The surface covered by the binder was a patchwork of strands and loops on a bacterial cupin domain, taking in a histidine-rich segment and both ends of the chain. The binder was an antibody Fv. All structures and outcomes described here were computed by a structure prediction model, and real binding may differ.

Target sequence: MAQAKATRLIDDARVLVTRFDFGPGDETGHHVHALPYVIVPLTDGLLRIADDTGTISETALQMGVPYSRPAGVSHNVINGADAPLSFMEIEIKT

Starting Fv: VH: QVQLVQSGAEVKKPGASVKVSCKAFGYTFTYYTIHWVRQAPGQGLEWVGWILPLNGKTMYAQKFQGRVTMTRDTSISTAYMELSRLRSDDTAVYYCARHERPYFEDLDSWGQGTMVTVSS VL: DIQMTQSPSSVSASVGDRVTIACQASQYIFNNLNWYQQRPGKAPQLLIYAADNLQSGVPSRFSGSGSGTDFTLTINSLQPEDFATYYCQQQYSKSLTFGGGTKLEIK

In silico complex, binder last:
Amino acid sequence: MAQAKATRLIDDARVLVTRFDFGPGDETGHHVHALPYVIVPLTDGLLRIADDTGTISETALQMGVPYSRPAGVSHNVINGADAPLSFMEIEIKT
Amino acid sequence: QVQLVQSGAEVKKPGASVKVSCKAFGYTFTYYTIHWVRQAPGQGLEWVGWILPLNGKTMYAQKFQGRVTMTRDTSISTAYMELSRLRSDDTAVYYCARHERPYFEDLDSWGQGTMVTVSS
Amino acid sequence: DIQMTQSPSSVSASVGDRVTIACQASQYIFNNLNWYQQRPGKAPQLLIYAADNLQSGVPSRFSGSGSGTDFTLTINSLQPEDFATYYCQQQYSKSLTFGGGTKLEIK
């Protein structure tokens, strides 16, 4: 169990794009998103997400099926499955 | 180059409020979280909270809940921290700070600090 | 909140010495640990992020190590400008917390 590996791929005038790679049980640590963002799963998987109150929720990832979140999301993101999990995060500069 | 410039020193009586400003230069203000950290004379660093300039969302350390209010004015790239019902043990230098890396709250840019003295 | 305990609270050393400073977290924080240097009368400055990554512009005589709950800052070949107070800080939880500081005094 370790911290997820973050690899910055794009940083330009419009977007920040970061690839995240999780081994089983890896987590990001608690963080807040200063920008709105899109998640593009690179694998199927299961996220366990701890919010500011400590409430745990689960989100299924389907490879290639994106979703978006607003700025201000504050959480810890955990790989809840026994398999490696990866996604792209695209933060939108406005 | 990133720079955070804070308002000048304040002297206050117990029970009053203080509002410290932090003006950002050299980067897009709405893209990054602003943290506030204080340091009483001769003491260590204590995190007060953060504000997200884009939408005004805040998070406060439990110790300051109910006494601190953080705001911002995006038109002048300025963050504010207001602390109410001041006590003598609120005497401290108050810093604003920003982090460079997403997902890491490693505070790599700091304001010069604002001394707030609370005395009877 | 996660409590961060630094030791020693102060240390005296000579130019050229190797100095180590310890930081201990009250719970497991992986590598979510940063180190700061604060010179007298100045704002803190980031030295090391994510336990062992040197911030740009920081001399290579500084290094960090550790994971989990126990972390160490090492200064090899101490220089006169290293007279300062050093703080660790965790970023694992929603509330950031700092260690109590270690004052480095030059003999």
């Amino acid at each position: 169990m370790a911290q997820a590996k973050a690899t910055r791929l794009i940083d330009d005038a419009r977007v920040l794009v970061t690839r995240f790679d999780f081994g089983p049980g890896d987590e990001t640590g608690h963080h807040v998103h200063a920008l709105p963002y899109v998640i593009v799963p690179l694998t199927d998987g299961l996220l366990r997400i701890a919010d500011d109150t400590g409430t745990i929720s689960e989100t299924a990832l389907q490879m290639g099926v994106p979703y978006s979140r607003p700025a201000g999301v504050s959480h810890n993101v955990i790989n809840g499955a026994d398999a490696p999990l990866s996604f792209m995060e695209i933060e939108i500069k406005t | 180059q990133v720079q955070l410039v804070q308002s000048g020193a304040e002297v206050k009586k117990p029970g009053a409020s203080v509002k410290v400003s932090c003006k950002a230069f050299g980067y897009t203000f709405t893209y990054y979280t602003i943290h506030w950290v204080r340091q009483a004379p001769g003491q260590g660093l204590e995190w007060v909270g953060w504000i997200l300039p884009l939408n005004g969302k805040t998070m406060y350390a439990q110790k300051f809940q109910g006494r601190v209010t953080m705001t911002r004015d995006t038109s002048i790239s300025t963050a504010y921290m207001e602390l109410s019902r001041l006590r003598s043990d609120d005497t401290a230098v108050y810093y604003c700070a920003r982090h460079e890396r997403p997902y890491f709250e490693d505070l790599d840019s700091w304001g010069q600090g604002t001394m707030v003295t609370v005395s009877s | 909140d996660i409590q961060m305990t630094q030791s020693p609270s102060s240390v005296s050393a000579s130019v050229g010495d190797r100095v180590t400073i310890a930081c201990q977290a009250s719970q497991y924080i992986f590598n979510n640990l940063n180190w700061y240097q604060q010179r007298p009368g100045k704002a803190p400055q980031l030295l090391i992020y994510a336990a062992d990554n040197l911030q740009s512009g920081v001399p290579s005589r500084f290094s960090g190590s550790g994971s989990g709950t126990d972390f160490t800052l090492t200064i090899n070949s101490l220089q006169p400008e290293d007279f300062a107070t050093y703080y660790c800080q965790q970023q694992y939880s929603k509330s950031l917390t700092f260690g109590g500081g270690t004052k480095l005094e030059i003999k």

Each round made one replacement in the template, the best design up to that point. Binder residues are marked HC (heavy chain) or LC (light chain), and unmarked residues belong to the target. Numbering is sequential along each chain and follows no antibody scheme.

In round 1, the verdict on HC L52V, in CDR-H2, was greatly improved predicted binding. With leucine, the Fv could not be placed reliably on the target. With valine it settled into a defined position, the new side chain resting against A34. The shorter branch probably fitted where leucine had been too long. This variant became the template.

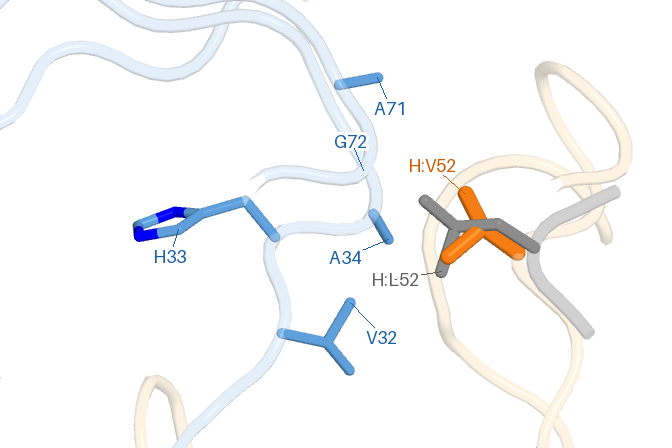
HC L52V, with the old side chain in gray, the new one in orange, and target residues including V32, A34 and G72 in blue. Each close-up shows one of several predicted models, with close polar atoms joined by dashes; the discussion ignores those that don't recur across predictions.

In round 2, HC N55Y, in the same loop, appeared to compromise predicted binding severely. Asparagine had made a hydrogen bond to the backbone of A71, whereas with tyrosine the whole complex became uncertain. The aromatic ring may have been too bulky to lie beside this target loop. The template was kept.

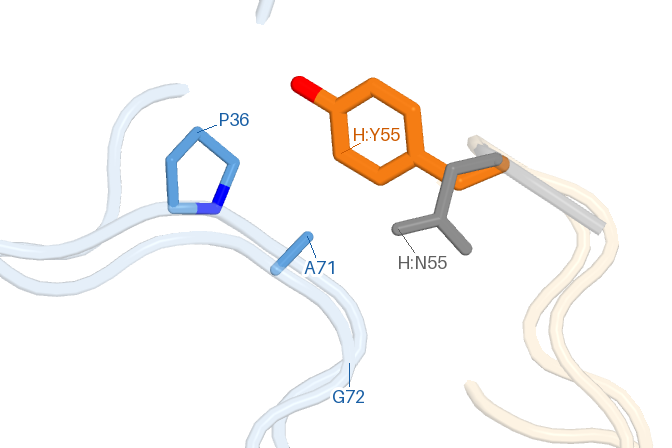
HC N55Y beside target residues P36, A71 and G72.

Round 3 modified the binder through HC N55D, and its expected affinity held steady. Aspartate, which lacks the amide donor, lost the bond to A71 and only grazed A71 and G72. Elsewhere, HC L54 met A71 and LC F30 met A2 and Q3, while HC T33 left V32 and HC F104 left Q3. Gains and losses may have cancelled, and asparagine stayed.

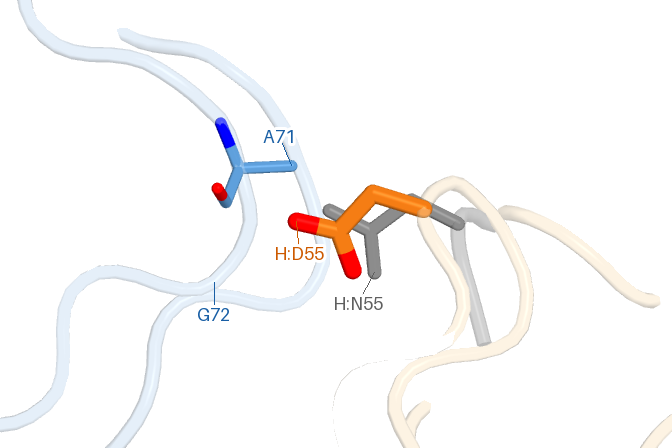
HC N55D with target residues A71 and G72.

The verdict on HC T33W, in CDR-H1, was sharply reduced predicted binding in round 4. Threonine had sat against V32, but tryptophan left no dependable arrangement of the partners. A close fit around a small side chain probably could not accommodate an indole ring, and the replacement was dropped.

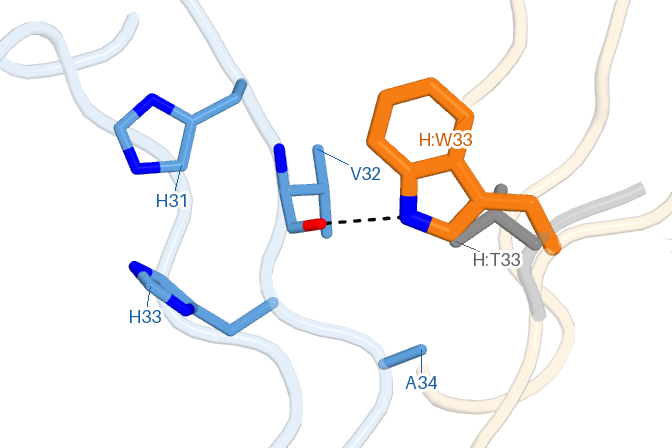
HC T33W with target residues H31, V32, H33 and A34.

Per the model, HC E105R in CDR-H3 appeared to boost binding in round 5. Glutamate had lain against H31 and hydrogen-bonded to the backbone of V32. Arginine instead leaned on H30 and bonded to its backbone, while LC F30 gained contact with A2 and LC Y92 with G29. Either the new contacts or the removal of an ill-suited carboxylate could have helped. Arginine entered the template.

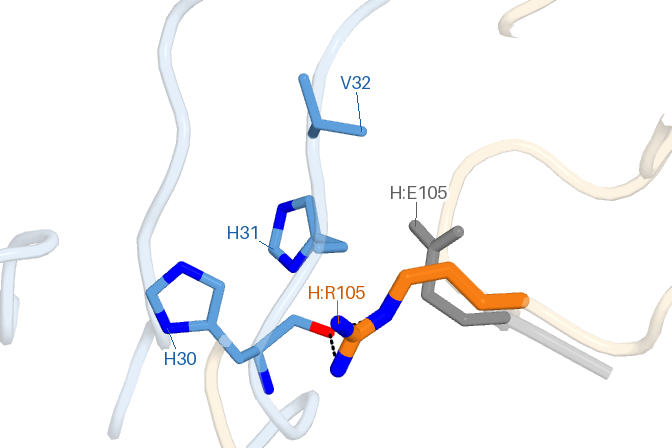
HC E105R near target residues H30, H31 and V32.

Round 6 introduced LC F30Y in CDR-L1, and computed affinity stayed about level. Both rings covered M1, A2 and E27. The added hydroxyl formed a hydrogen bond to E27, but HC R105 no longer leaned on H30. A polar group must give up water to make such a bond, which may have left little net gain. Phenylalanine was retained.

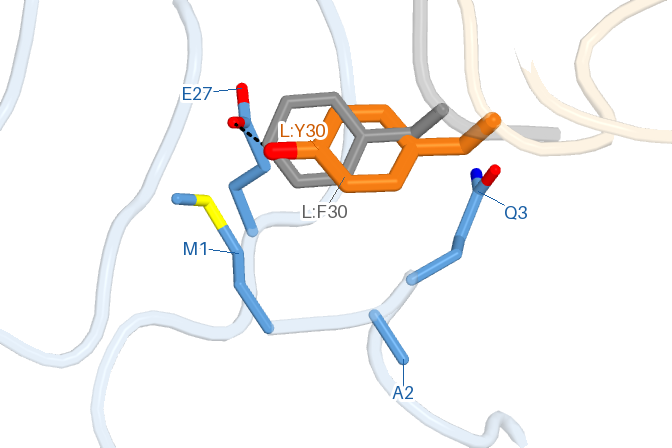
LC F30Y with target residues M1, A2, Q3 and E27.

For HC Y103T in CDR-H3, the verdict of round 7 was essentially unchanged predicted binding. Tyrosine had nestled among F20, T28, H31, H33 and E89, with a hydrogen bond to E89. Threonine kept only F20 and H31, which suggested that these contacts mattered more than the rest. The template did not change.

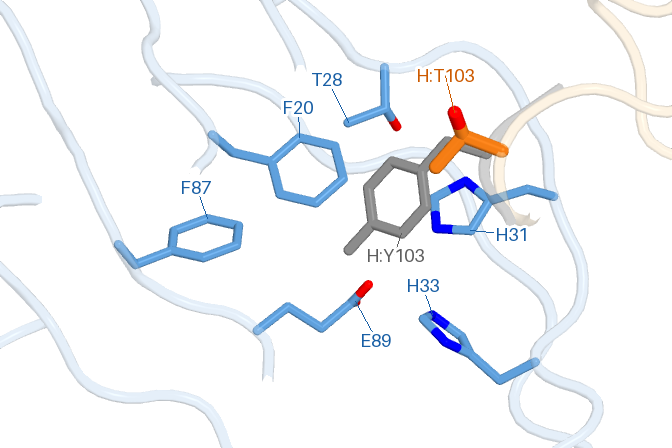
HC Y103T among target residues including F20, H31 and E89.

In round 8, HC N55V appeared to strengthen modelled binding. The hydrogen bond from asparagine to the backbone of A71 gave way to nonpolar contact with the same residue. Since aspartate had been neutral and tyrosine very unfavorable, the position seemed to prefer a compact hydrophobic group, which is cheaper to bury than an amide. Valine was carried forward.

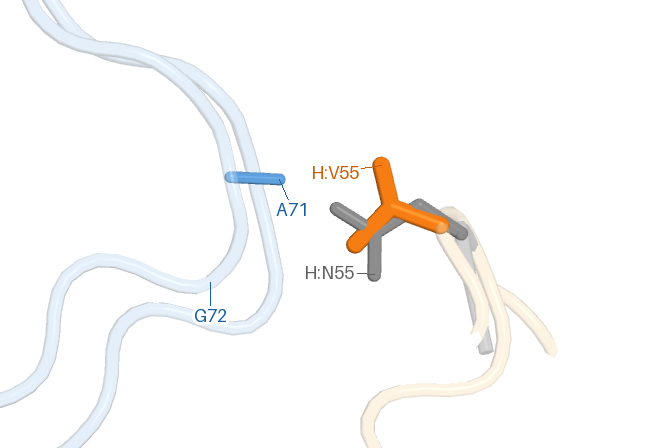
HC N55V beside target residues A71 and G72.

Round 9 applied LC F30Y to the updated template, and expected affinity again held steady. Tyrosine preserved the contacts with M1, A2 and E27 and added its hydrogen bond to E27, this time with no loss elsewhere. The bond itself therefore seemed to be worth little, and phenylalanine stayed.

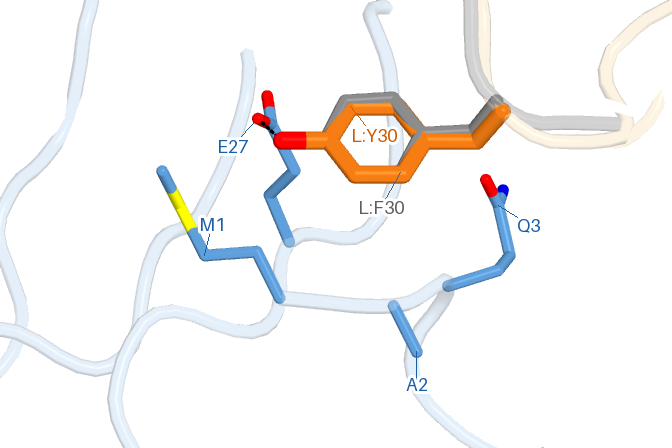
LC F30Y near target residues M1, A2, Q3 and E27.

The verdict on HC Y103R in round 10 was little change in predicted binding. Arginine kept the contacts with F20, T28 and H31, gave up H33 and E89, and bonded to the backbone of T28. HC Y31 also reached L35, and LC F30 reached Q3. The long side chain apparently stood in for the ring, but it was not adopted.

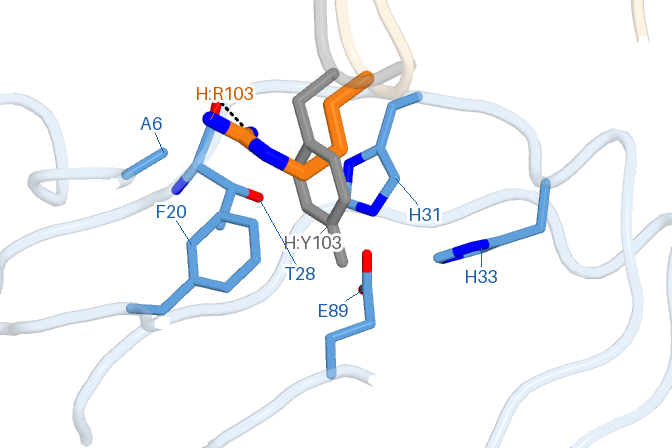
HC Y103R with target residues including F20, T28, H31 and E89.

Per the model, HC R105H appeared to be neutral in round 11. Histidine lost arginine's hold on H30 and found no lasting partner, and HC Y103 parted from H33 and E89. The contacts did not explain this tolerance, though it hinted that the gain in round 5 had come mainly from removing glutamate. Arginine remained.

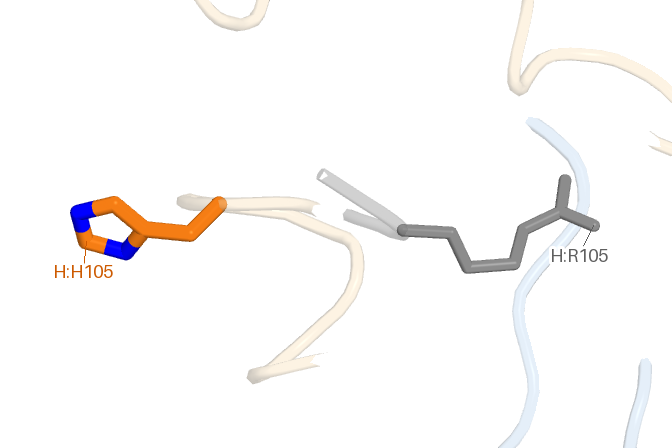
HC R105H, with the old binder laid onto the new pose and no target residue near enough to draw.

Round 12 altered CDR-L1 through LC N32Q, and computed affinity hardly moved. Asparagine had hydrogen-bonded to Q3. Glutamine, one methylene longer, rested against Q3 and bonded to the backbone of T28. One polar link seemed to substitute for the other, and the template was kept.

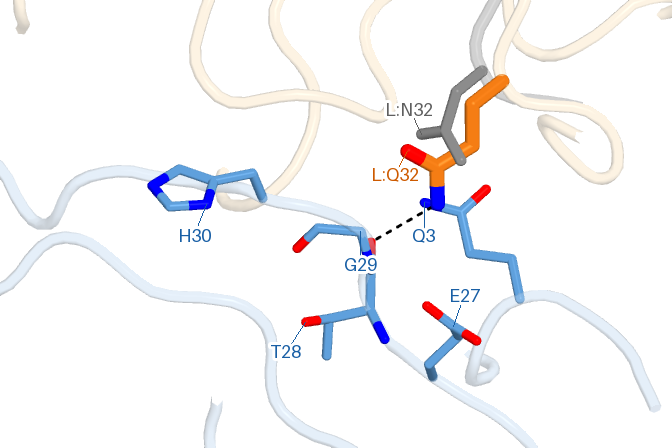
LC N32Q with target residues including Q3, E27 and T28.

In round 13, the verdict on LC Y92F, in CDR-L3, was reduced predicted binding. Phenylalanine still lay against E27, and the main-chain hydrogen bond with H30 survived, but the bond to E27 and the contact with G29 were gone. Unlike a hydroxyl at LC position 30, this one appeared to matter, perhaps because it also held the ring in place. Tyrosine stayed.

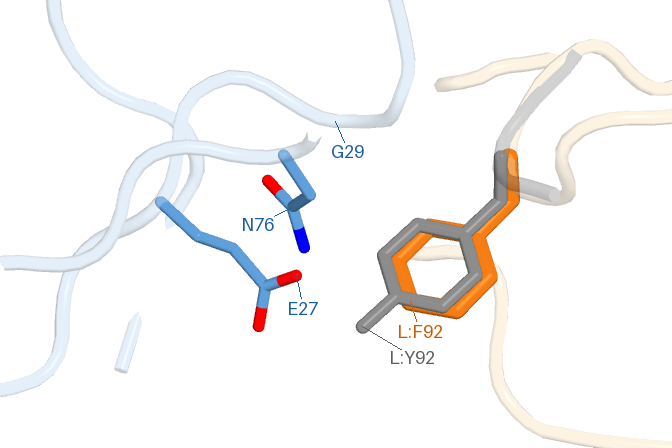
LC Y92F beside target residues E27, G29 and N76.

HC Y31F, in CDR-H1, appeared to leave modelled binding much the same in round 14. The ring stayed against K93 and also met L35, while HC Y103 lost contact with T28. This hydroxyl had made no bond to the target, which probably explained why it was dispensable. The replacement was not taken up.

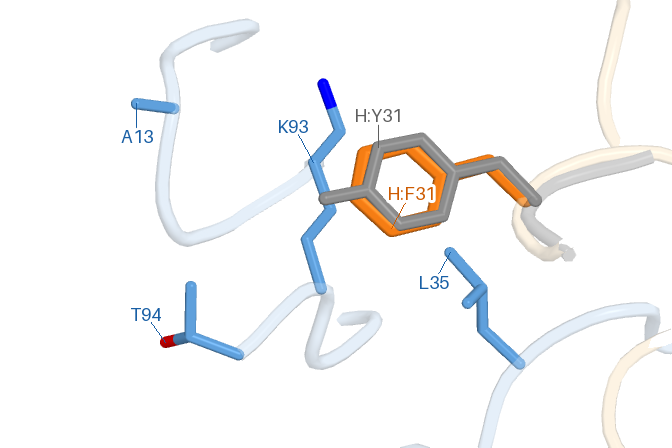
HC Y31F with target residues A13, L35, K93 and T94.

Round 15 modified the binder through HC Y103A, and its expected affinity fell. Alanine kept none of tyrosine's contacts with F20, T28, H31, H33 or E89, and HC R105 lost its bond to the backbone of H30. Threonine and arginine had both retained F20 and H31, so a methyl group was probably too small to serve this patch. Tyrosine was retained.

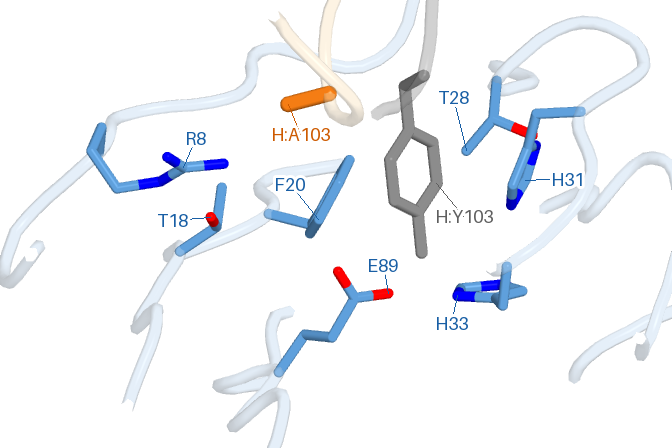
HC Y103A among target residues including F20, T28, H31 and E89.

The verdict on LC F30N in round 16 was roughly unchanged predicted binding. Where the ring had covered M1, A2 and E27, asparagine lay against A2 and Q3 and hydrogen-bonded to their backbones. LC Y28 also settled against M1 and bonded to its backbone. The target's N-terminus seemed to accept polar and aromatic partners alike, and the template stood.

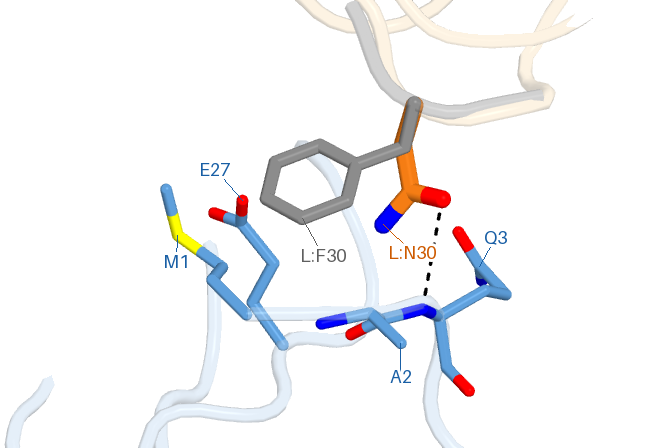
LC F30N with target residues M1, A2, Q3 and E27.

Per the model, HC K57L in CDR-H2 appeared to compromise binding heavily in round 17. Leucine still touched G72 but could not reproduce lysine's hydrogen bond to its backbone. That bond, or the positive charge that came with it, probably mattered more than the nonpolar contact. Lysine was kept.

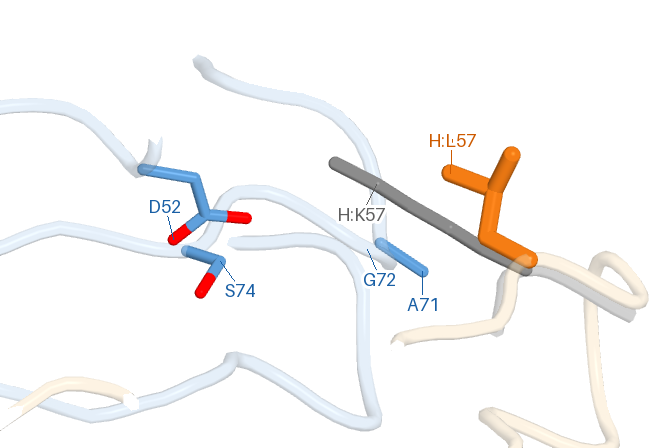
HC K57L near target residues D52, A71, G72 and S74.

Round 18 introduced HC H99E in CDR-H3, and computed affinity rose. Histidine had made no consistent contact with the target, and glutamate only brushed V32. However, HC Y31 gained contact with L35, and HC Y103 formed a hydrogen bond to H31. The benefit may thus have been indirect, arising from the way the loops were seated. Glutamate was adopted.

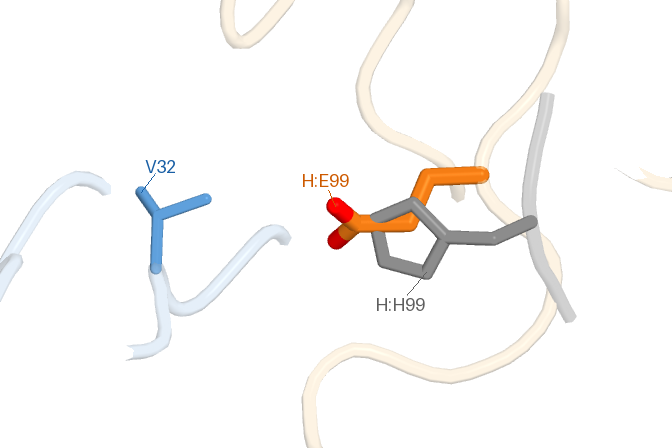
HC H99E beside target residue V32.

The best design overall combined HC L52V, HC N55V, HC H99E and HC E105R. It ranked far above the starting Fv, and its interface was predicted with confidence.

Final Fv: VH: QVQLVQSGAEVKKPGASVKVSCKAFGYTFTYYTIHWVRQAPGQGLEWVGWIVPLVGKTMYAQKFQGRVTMTRDTSISTAYMELSRLRSDDTAVYYCAREERPYFRDLDSWGQGTMVTVSS VL: DIQMTQSPSSVSASVGDRVTIACQASQYIFNNLNWYQQRPGKAPQLLIYAADNLQSGVPSRFSGSGSGTDFTLTINSLQPEDFATYYCQQQYSKSLTFGGGTKLEIK

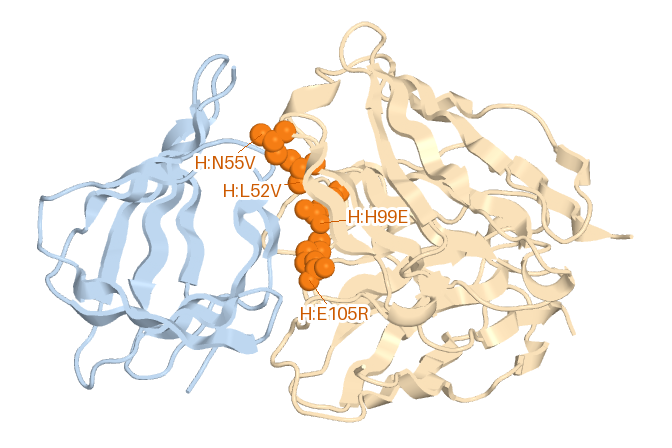
The whole final complex, with the target in pale blue, the binder in pale orange, and side chains that differ from the start as orange spheres.

Against this target, the predictions favored compact side chains facing V32, A34 and A71, namely threonine at HC position 33 and valine at HC positions 52 and 55. They favored two polar anchors, HC K57 bonded to the backbone of G72 and LC Y92 bonded to E27. HC position 103 needed enough side chain to reach F20 and H31, which tyrosine, threonine and arginine all supplied. Glutamate was preferred to histidine at HC position 99, whereas arginine or histidine served better than glutamate at HC position 105, so the place of a charge seemed to count for more than net charge. LC positions 30 and 32 and HC position 31 tolerated the replacements tried.

The predictions argued against large aromatic rings at HC positions 33 and 55, leucine at HC position 52, alanine at HC position 103, and the removal of either polar anchor.